User: Which surface does this nanobody cover on its target, an MBL fold metallo-hydrolase from an unclassified Corynebacterium?

Target: MTDEQHNNLPTLHLDQISVGDMDNNCYLLYTKAGGTGGTGSTGGTDSTHPEHTGQALLVDAADNAHALLQLAEQHGVKITAVLTTHRHHDHVRALKDVLAATGATHYAPFLDAPALPAEVDVELHEGNTIPFAGRELKVHILRGHTPGGAALVAELEGVPHIFIGDSLFPGGLGKTTSESEFERLFHDVKQQIFDQYPDNTVIHPGHGASTTLGKERPELEDWWERRW

Starting nanobody: QVQLQESGGGLVQAGGSLRLSCAASGNIYGINIMGWYRQAPGKERELVAGITSGGGAKYADSVKGRFTISRDNAKNTVYLQMNSLKPEDTAVYYCAVDRGEYSYEVEDMDYWGQGTQVTVSS

Backbone model:
Amino acid sequence: MTDEQHNNLPTLHLDQISVGDMDNNCYLLYTKAGGTGGTGSTGGTDSTHPEHTGQALLVDAADNAHALLQLAEQHGVKITAVLTTHRHHDHVRALKDVLAATGATHYAPFLDAPALPAEVDVELHEGNTIPFAGRELKVHILRGHTPGGAALVAELEGVPHIFIGDSLFPGGLGKTTSESEFERLFHDVKQQIFDQYPDNTVIHPGHGASTTLGKERPELEDWWERRW
Amino acid sequence: QVQLQESGGGLVQAGGSLRLSCAASGNIYGINIMGWYRQAPGKERELVAGITSGGGAKYADSVKGRFTISRDNAKNTVYLQMNSLKPEDTAVYYCAVDRGEYSYEVEDMDYWGQGTQVTVSS
């Protein structure tokens, strides 16, 4: 039984949109807005912690700030945190505008943070957490596609979901520019992700379709041999 | 391995149109970007247009407004509609695909077609 179950926290929900000419995925983790009276309450809005309701964490303010702000507005939630997974330009086109509009706390992995076009409030290291809606969401640092990208772990209805930026896609790792960077990324992804989480873990990449660790795990030896 | 079959090239007068087509077959799992690249004699190969499986598209500045890329995911086929052709568009046009990552860069393409000649006469 998780700390969330013992603390009566509001349920975490996930929505996403794809934006820009690279089909960048932007993920919204949120808790539903208030409406949790003490009587006759229903499921995910029934919480003893109203201070944790109506909040959102945005993963990658990649493009089209208006669409990202509308996504939060459609759910009636306030973006209180933004995570930038890595430094590549296509994942940060809307970052400055979203931060300006929301006042959200900006999290980014420490190795990529100096390259970002907006101020970083919290630089993340391996094993750090992001406080969100009464939880401490685990962060892993995965090196090789960039100097160091972030992967964010959230548990949704007992299942791990990992927002992994461009470090892992269905069918392979993110692109690297040298053999040593490939080896670094392979080892980081294997040790921090594949070896730590079960097969039903859902992987949410920076572009395209999701996958699970169970689908990808059998391919690790092939990826190591082909070097990409 | 992935096989790419291009078609639709040829000779056309300036101001004319051509439609290129490229079908991918074989082990197509994980193909994320399909694109058209071109190489004129003595020049480096360059992106013309690329498209993701979700429909995101990127165009070279020299072709914006004249060329349209589209994709049929069920047939694993990418199309390039080329309108208002200019002599400067003369080149060999190559289909290429990226697997396992999202990139439009020539250096990052994993498989290439054999190319089809487009010649635009003045």
């Amino acid at each position: 039984m998780t700390d969330e179950q013992h603390n009566n926290l509001p349920t975490l929900h996930l929505d996403q949109i794809s934006v820009g000419d690279m089909d960048n995925n932007c993920y919204l983790l949120y808790t539903k807005a208030g409406g949790t009276g003490g009587t006759g309450s229903t499921g995910g809005t029934d919480s003893t912690h109203p201070e944790h309701t109506g909040q959102a964490l945005l993963v990658d303010a990649a493009d089209n700030a208006h669409a990202l702000l509308q996504l939060a507005e459609q759910h009636g939630v306030k973006i209180t945190a933004v995570l930038t997974t890595h430094r590549h330009h296509d994942h940060v086109r809307a970052l400055k505008d979203v931060l300006a509009a929301t006042g959200a706390t900006h999290y980014a992995p420490f190795l990529d943070a100096p390259a970002l076009p907006a101020e970083v409030d919290v630089e993340l290291h391996e094993g750090n957490t992001i406080p969100f809606a009464g939880r401490e969401l685990k962060v892993h640092i995965l090196r090789g596609h960039t100097p160091g990208g972030a992967a964010l772990v959230a548990e949704l209805e007992g299942v791990p979901h990992i927002f992994i930026g461009d470090s892992l896609f269905p069918g392979g790792l993110g692109k690297t520019t040298s053999e040593s960077e490939f080896e670094r990324l392979f080892h980081d992804v294997k040790q921090q992700i594949f070896d730590q989480y079960p097969d039903n873990t859902v992987i949410h990449p920076g572009h395209g379709a999701s996958t699970t660790l169970g689908k990808e795990r059998p391919e690790l030896e092939d990826w190591w041999e082909r070097r990409w | 391995q992935v096989q790419l079959q291009e078609s639709g090239g040829g000779l056309v007068q300036a101001g004319g149109s051509l439609r290129l087509s490229c079908a991918a077959s074989g082990n197509i799992y994980g193909i994320n970007i399909m694109g058209w690249y071109r190489q004129a004699p003595g020049k480096e190969r360059e992106l013309v247009a690329g498209i993701t499986s979700g429909g995101g598209a990127k165009y070279a500045d020299s072709v914006k407004g004249r060329f349209t890329i589209s994709r049929d995911n069920a047939k694993n086929t990418v199309y390039l509609q080329m309108n208002s052709l200019k002599p400067e568009d003369t080149a060999v046009y190559y289909c290429a695909v990226d697997r396992g990552e999202y990139s439009y860069e020539v250096e990052d393409m994993d498989y290439w077609g054999q190319g089809t000649q487009v010649t635009v006469s003045s």

Model: It covers a patch made mostly of loops. The nanobody's CDR2 meets the target's Asp21, Met22 and Asp23, while CDR1 lies against Pro170 and Gly171. CDR3 reaches across to target Phe169, Lys175, His207 and Trp228. Numbering is sequential along each chain, with no antibody scheme.

Nothing here is measured in a lab: the structures are computed, and each outcome reflects how a prediction rates the interface.

User: What happens with T52I and G54A in the nanobody?

Model: The modelled interface deteriorates, so the starting design remains the parent, the one further mutants are built on. Binder Thr52 rests against target Met22 and hydrogen-bonds to Asp23, which Gly54 only grazes. The mutant cannot be placed reliably. Losing the threonine hydroxyl is a plausible cause, but the two substitutions are not separated.

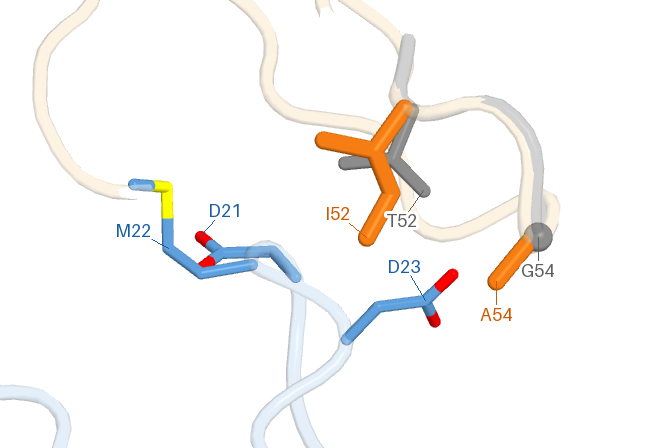
T52I and G54A overlaid on the parent's pose, with old side chains gray, new ones orange, and target Asp21, Met22 and Asp23 blue. Throughout, dashed lines are the polar contacts of just the one model drawn; the discussion ignores those that don't recur across predictions.

User: How about G56S with A57Y?

Model: Predicted affinity is higher, and this mutant becomes the parent. In CDR2, Gly56 bonds to target Asp23 through its backbone. Serine keeps a bond to Asp23, adds one to the backbone of Gly20 and leans on Asp21. Binder position 57 hardly meets the target as either alanine or tyrosine. The contacts point toward the serine, though the gain belongs to the pair.

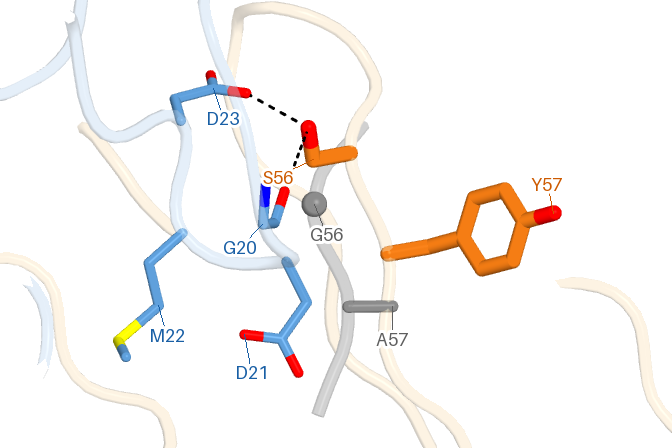
G56S and A57Y beside target Gly20 through Asp23.

User: What does D98R do in CDR3?

Model: Predicted affinity is about unchanged, and the parent keeps Asp98. That aspartate pairs with target Lys175 in the starting design but has no steady contact in this parent, and arginine only brushes the lysine. Such loose engagement may explain why reversing the charge is tolerated.

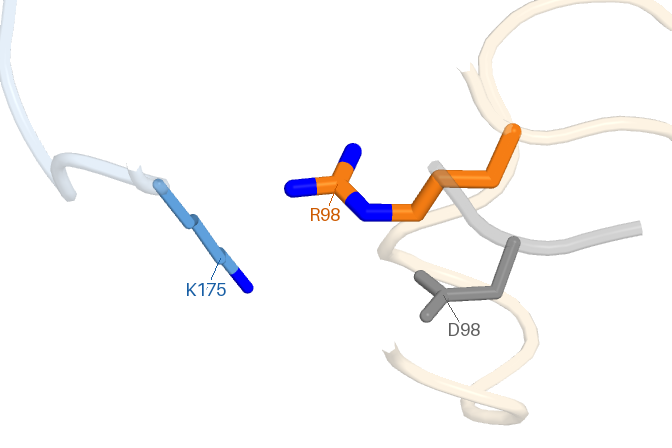
D98R near target Lys175.

User: And G30F together with Y104R?

Model: This mutant is expected to be a much weaker binder and is dropped. Binder Gly30 lies just within reach of target Pro170, while Tyr104 covers Asp21 and Met22 and bonds to the Asp21 backbone. No dependable binding arrangement emerges for the mutant. Added bulk in CDR1, the loss of an aromatic ring in CDR3, or both could be responsible.

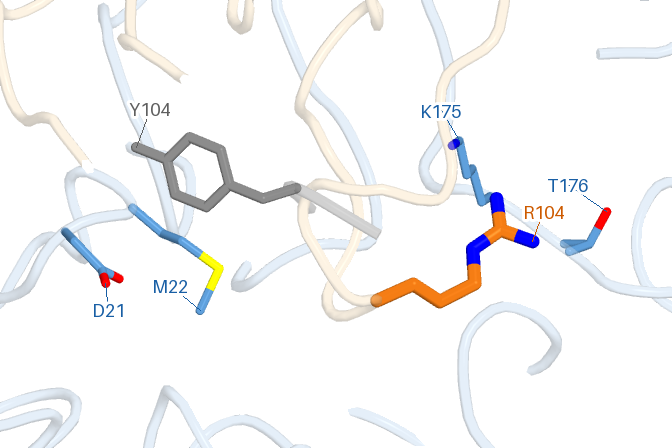
Y104R overlaid on the parent's pose, with target Asp21, Met22, Lys175 and Thr176.

User: What comes of S56P?

Model: The modelled interaction gets far weaker, so Ser56 stays. Serine hydrogen-bonds to target Gly20 and Asp23, whereas the mutant's placement is uncertain. Proline has neither a hydroxyl nor a backbone NH, and it restricts the loop's shape. It probably cannot support the bonding that either glycine or serine offers here.

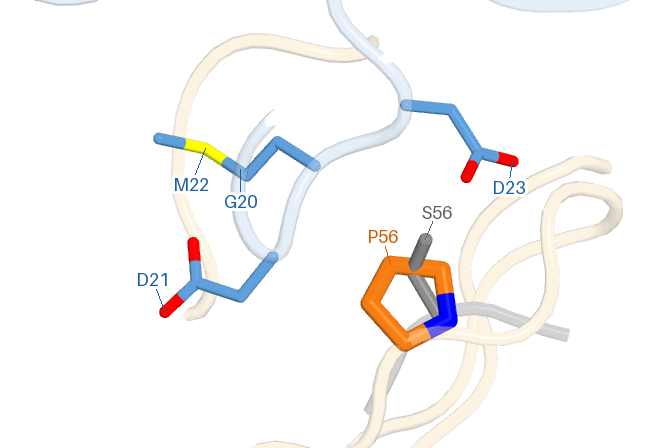
S56P overlaid on the parent's pose, beside target Gly20 through Asp23.

User: What about E101Y with S103V?

Model: The modelled interface deteriorates sharply, and neither substitution is kept. In the parent's CDR3, Glu101 lies against target His145 and Lys175, and Ser103 skims Met22. Both replacements are bulkier and more hydrophobic, which might disturb the loop, but the mutant's structure is too uncertain to show a cause.

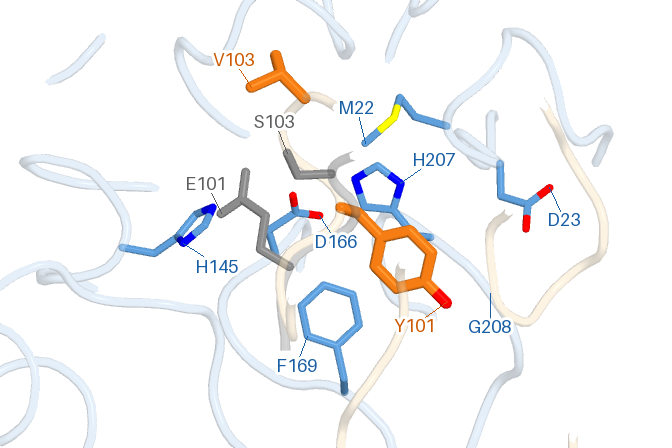
E101Y and S103V with target Met22, His145, Phe169 and His207.

User: How does Y29R fare in CDR1?

Model: The modelled interface improves, making this the new parent. Binder Tyr29 contacts target Pro170 and Gly171 and hydrogen-bonds to Glu216, on a helix. Arginine keeps the Gly171 contact and forms a salt bridge with Glu216. A long, positively charged side chain seems to suit this acidic edge better than a neutral hydroxyl does.

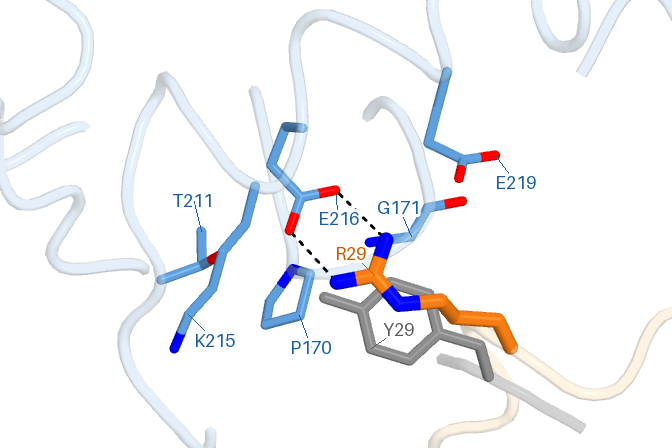
Y29R near target Pro170, Gly171, Glu216 and Glu219.

User: What if D98N and Y102R are combined?

Model: Predicted affinity is lower, so the parent stands. Binder Asp98 forms a salt bridge with target Lys175 in this parent, and neutral asparagine holds no lasting contact. Binder Tyr102 nestles against target Met22, Phe169 and His207, but arginine leaves that patch to lie along Lys175. Two bonds from the CDR3 backbone to Lys175 also disappear. Either substitution could account for the decline.

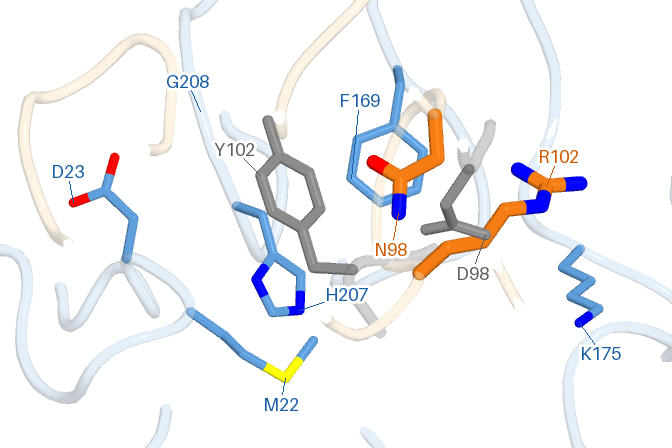
D98N and Y102R with target Met22, Phe169, Lys175 and His207.

User: And R29F?

Model: The mutant is expected to be a far weaker binder, and Arg29 is retained. Phenylalanine still touches target Gly171 but has no polar group for Glu216. Tyrosine offers that glutamate a hydrogen bond and arginine a salt bridge, so the three residues together suggest that engaging Glu216 matters more than having a ring here.

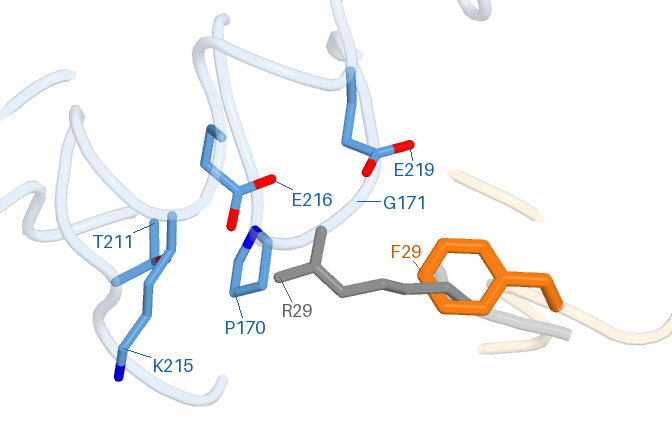
R29F near target Pro170, Gly171 and Glu216.

User: What is the effect of E101G?

Model: The modelled interaction gets stronger, and Gly101 is carried forward. Binder Glu101 rests on target Lys175, which glycine scarcely reaches. Elsewhere, Gln1 of the nanobody framework gains hydrogen bonds to target Trp228 and the Arg226 backbone. The local contacts do not explain the gain. Perhaps a smaller, more flexible residue lets CDR3 settle more comfortably.

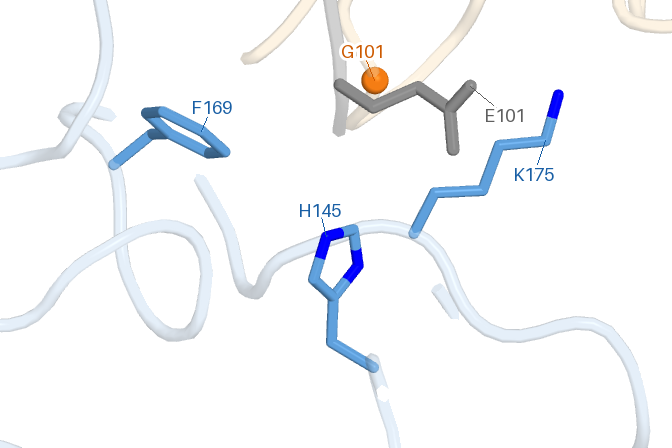
E101G with target His145, Phe169 and Lys175.

User: How does R99Y turn out?

Model: Predicted affinity is much lower, so the parent keeps Arg99. Both side chains lie against target Trp228, but the mutant loses the contacts of binder Gln1 with Arg226 and Trp228. Arginine may offer a cation–π attraction to the tryptophan that tyrosine cannot, though proximity alone does not establish that.

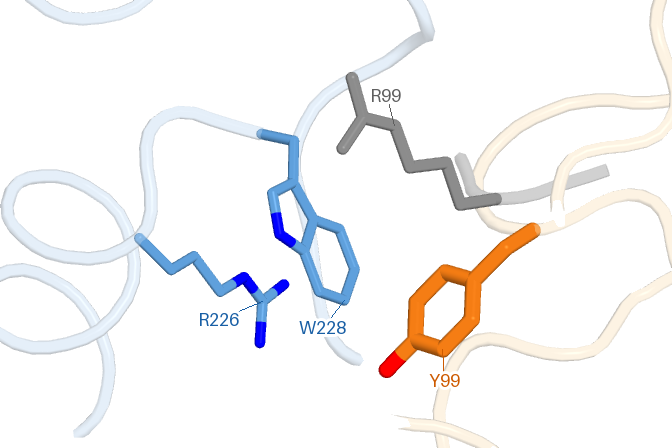
R99Y beside target Arg226 and Trp228.

User: What about N27R in CDR1?

Model: The modelled interaction holds about level, and the substitution is not adopted. Binder Asn27 hydrogen-bonds to target Arg226. Arginine stays against Arg226 but trades that bond for a salt bridge with Asp222. Binder Arg29 also gains a bridge to target Glu219, while Gln1 loses its bond to Arg226. The gains and losses appear to cancel.

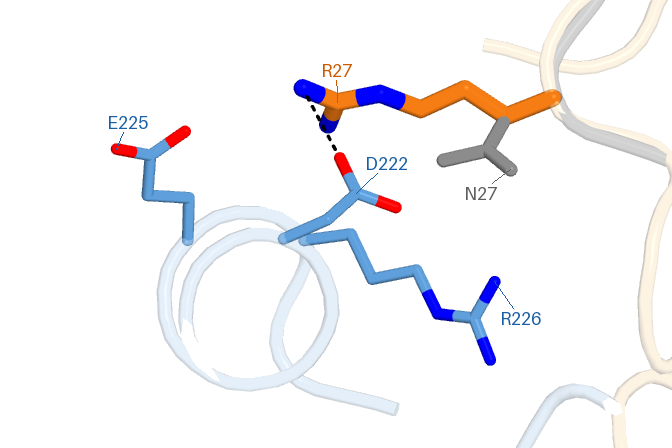
N27R near target Asp222, Glu225 and Arg226.

User: What does G30Y do?

Model: The modelled interface deteriorates greatly, and Gly30 stays. The glycine only lightly meets target Pro170, Gly171 and Trp228. Tyrosine presses against all of these plus Phe169 and Gly172, and bonds to the Leu173 backbone, yet binder Gln1 loses its hold. The ring may be crowding a tight space, which would also fit the earlier mutant containing G30F. More contacts need not mean a better fit.

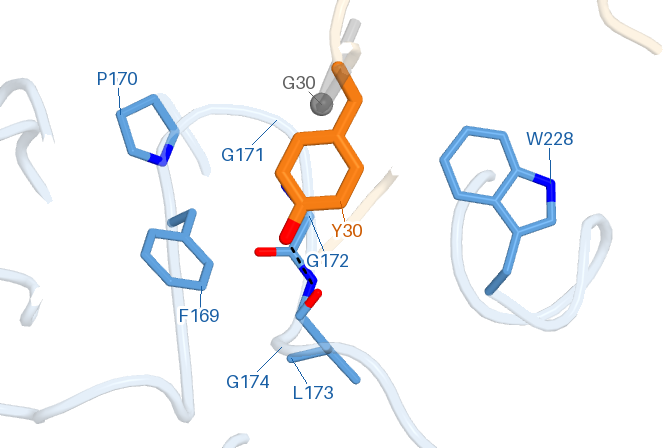
G30Y with target Phe169 through Gly174 and Trp228.

User: And G101Q?

Model: This is expected to be a weaker binder, so the parent keeps Gly101. Glutamine restores the contact with target Lys175 that glutamate makes, and the binder's Gln1 contacts vanish. Since glutamine is neutral, glycine's advantage over both probably comes from size or flexibility more than from removing a charge.

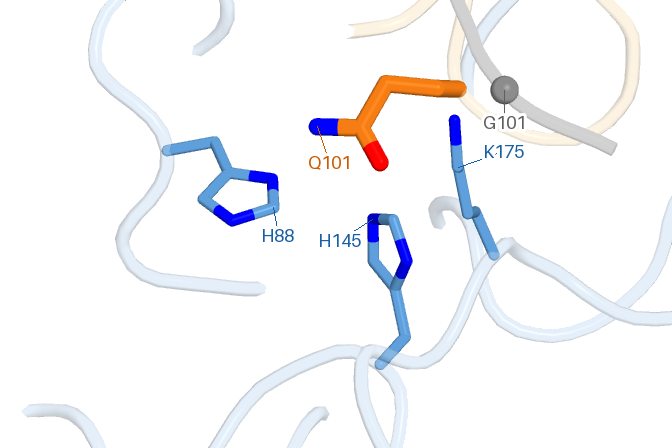
G101Q with target His88, His145 and Lys175.

User: What happens next door, with G100H?

Model: The modelled interaction gets much weaker, and the mutant is set aside. Binder Gly100 makes a backbone-to-backbone hydrogen bond with target Lys175. Histidine bonds to the Leu173 backbone instead, and binder Gln1 again disengages. A side chain here likely prevents the close approach that the original bond needs.

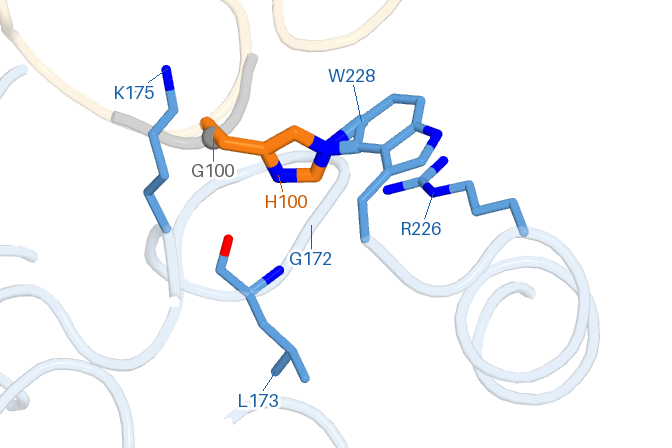
G100H near target Leu173, Lys175 and Trp228.

User: How does I33K fare?

Model: Predicted affinity is far lower, so Ile33 remains. This CDR1 residue has only a glancing contact with target Met22. Lysine lies more fully against it, but the nanobody shifts, gaining contacts with target Asp23 and Glu219 and losing those of its own Gln1. A charge beside hydrophobic methionine may be unfavorable, or isoleucine may help support the binder's loops.

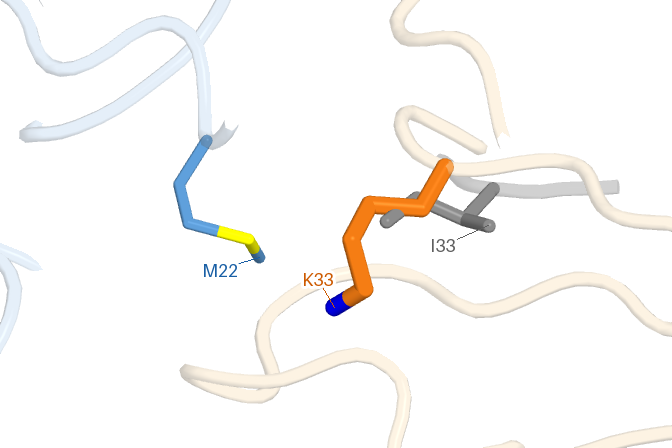
I33K beside target Met22.

User: What about Y102N?

Model: The modelled interface deteriorates severely, and Tyr102 is kept. Its ring spans target Met22, Phe169 and His207, whereas asparagine reaches only His207. The binder's Gln1 contacts go as well. Arginine also fails to cover this patch in the earlier double mutant, which suggests that it calls for a broad aromatic side chain.

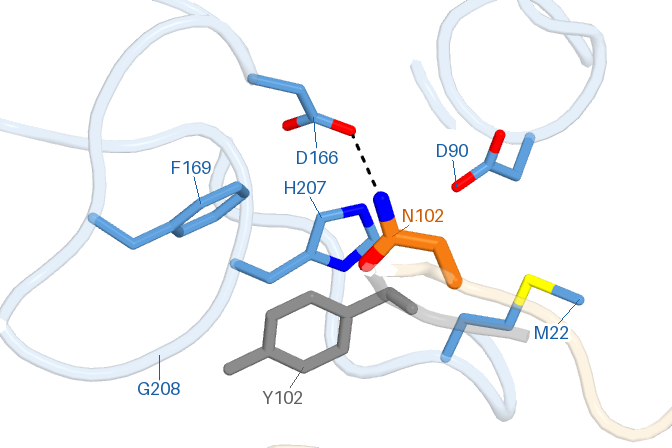
Y102N with target Met22, Phe169 and His207.

User: Which design comes out best overall?

Model: The parent carrying Y29R, G56S, A57Y and E101G. It is expected to be a much stronger binder than the starting nanobody, and its interface is predicted with confidence.

Final nanobody: QVQLQESGGGLVQAGGSLRLSCAASGNIRGINIMGWYRQAPGKERELVAGITSGGSYKYADSVKGRFTISRDNAKNTVYLQMNSLKPEDTAVYYCAVDRGGYSYEVEDMDYWGQGTQVTVSS

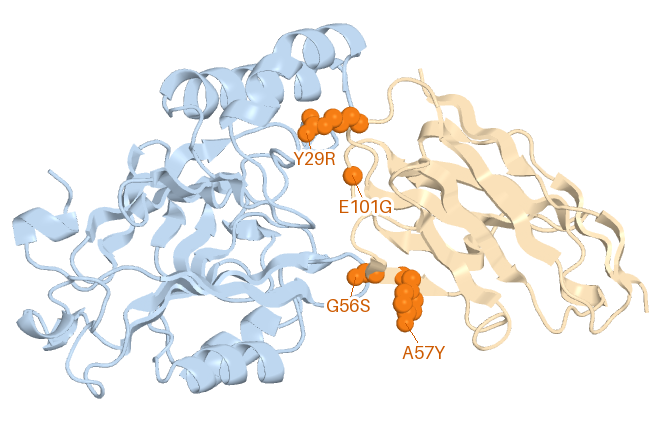
The whole final complex, with the target pale blue, the binder pale orange and the side chains that differ from the start as orange spheres.

User: So what does this target want from a binder?

Model: Along the target's Gly20 to Asp23 loop, the predictions favor small hydrogen-bonding side chains, as in binder Thr52 and Ser56. They favor aromatic rings around target Met22, with binder Tyr102 extending to Phe169 and His207, and Tyr104 to Asp21. The evidence for Thr52 and Tyr104 is less direct, since each changes only alongside another residue.

Arginine is preferred at binder position 29, facing target Glu216, and at 99, against Trp228. Target Lys175 is held by binder Asp98 and Asp110 and by the backbones of Gly100 and Asp108, although Asp98 looks replaceable in at least one parent. At the rim, binder Gln1 and Asn27 meet target Arg226.

The predictions also favor leaving room, with glycine at binder positions 30, 100 and 101. They disfavor bulk at those sites, proline at 56, lysine at 33, phenylalanine at 29, tyrosine at 99 and loss of the ring at 102.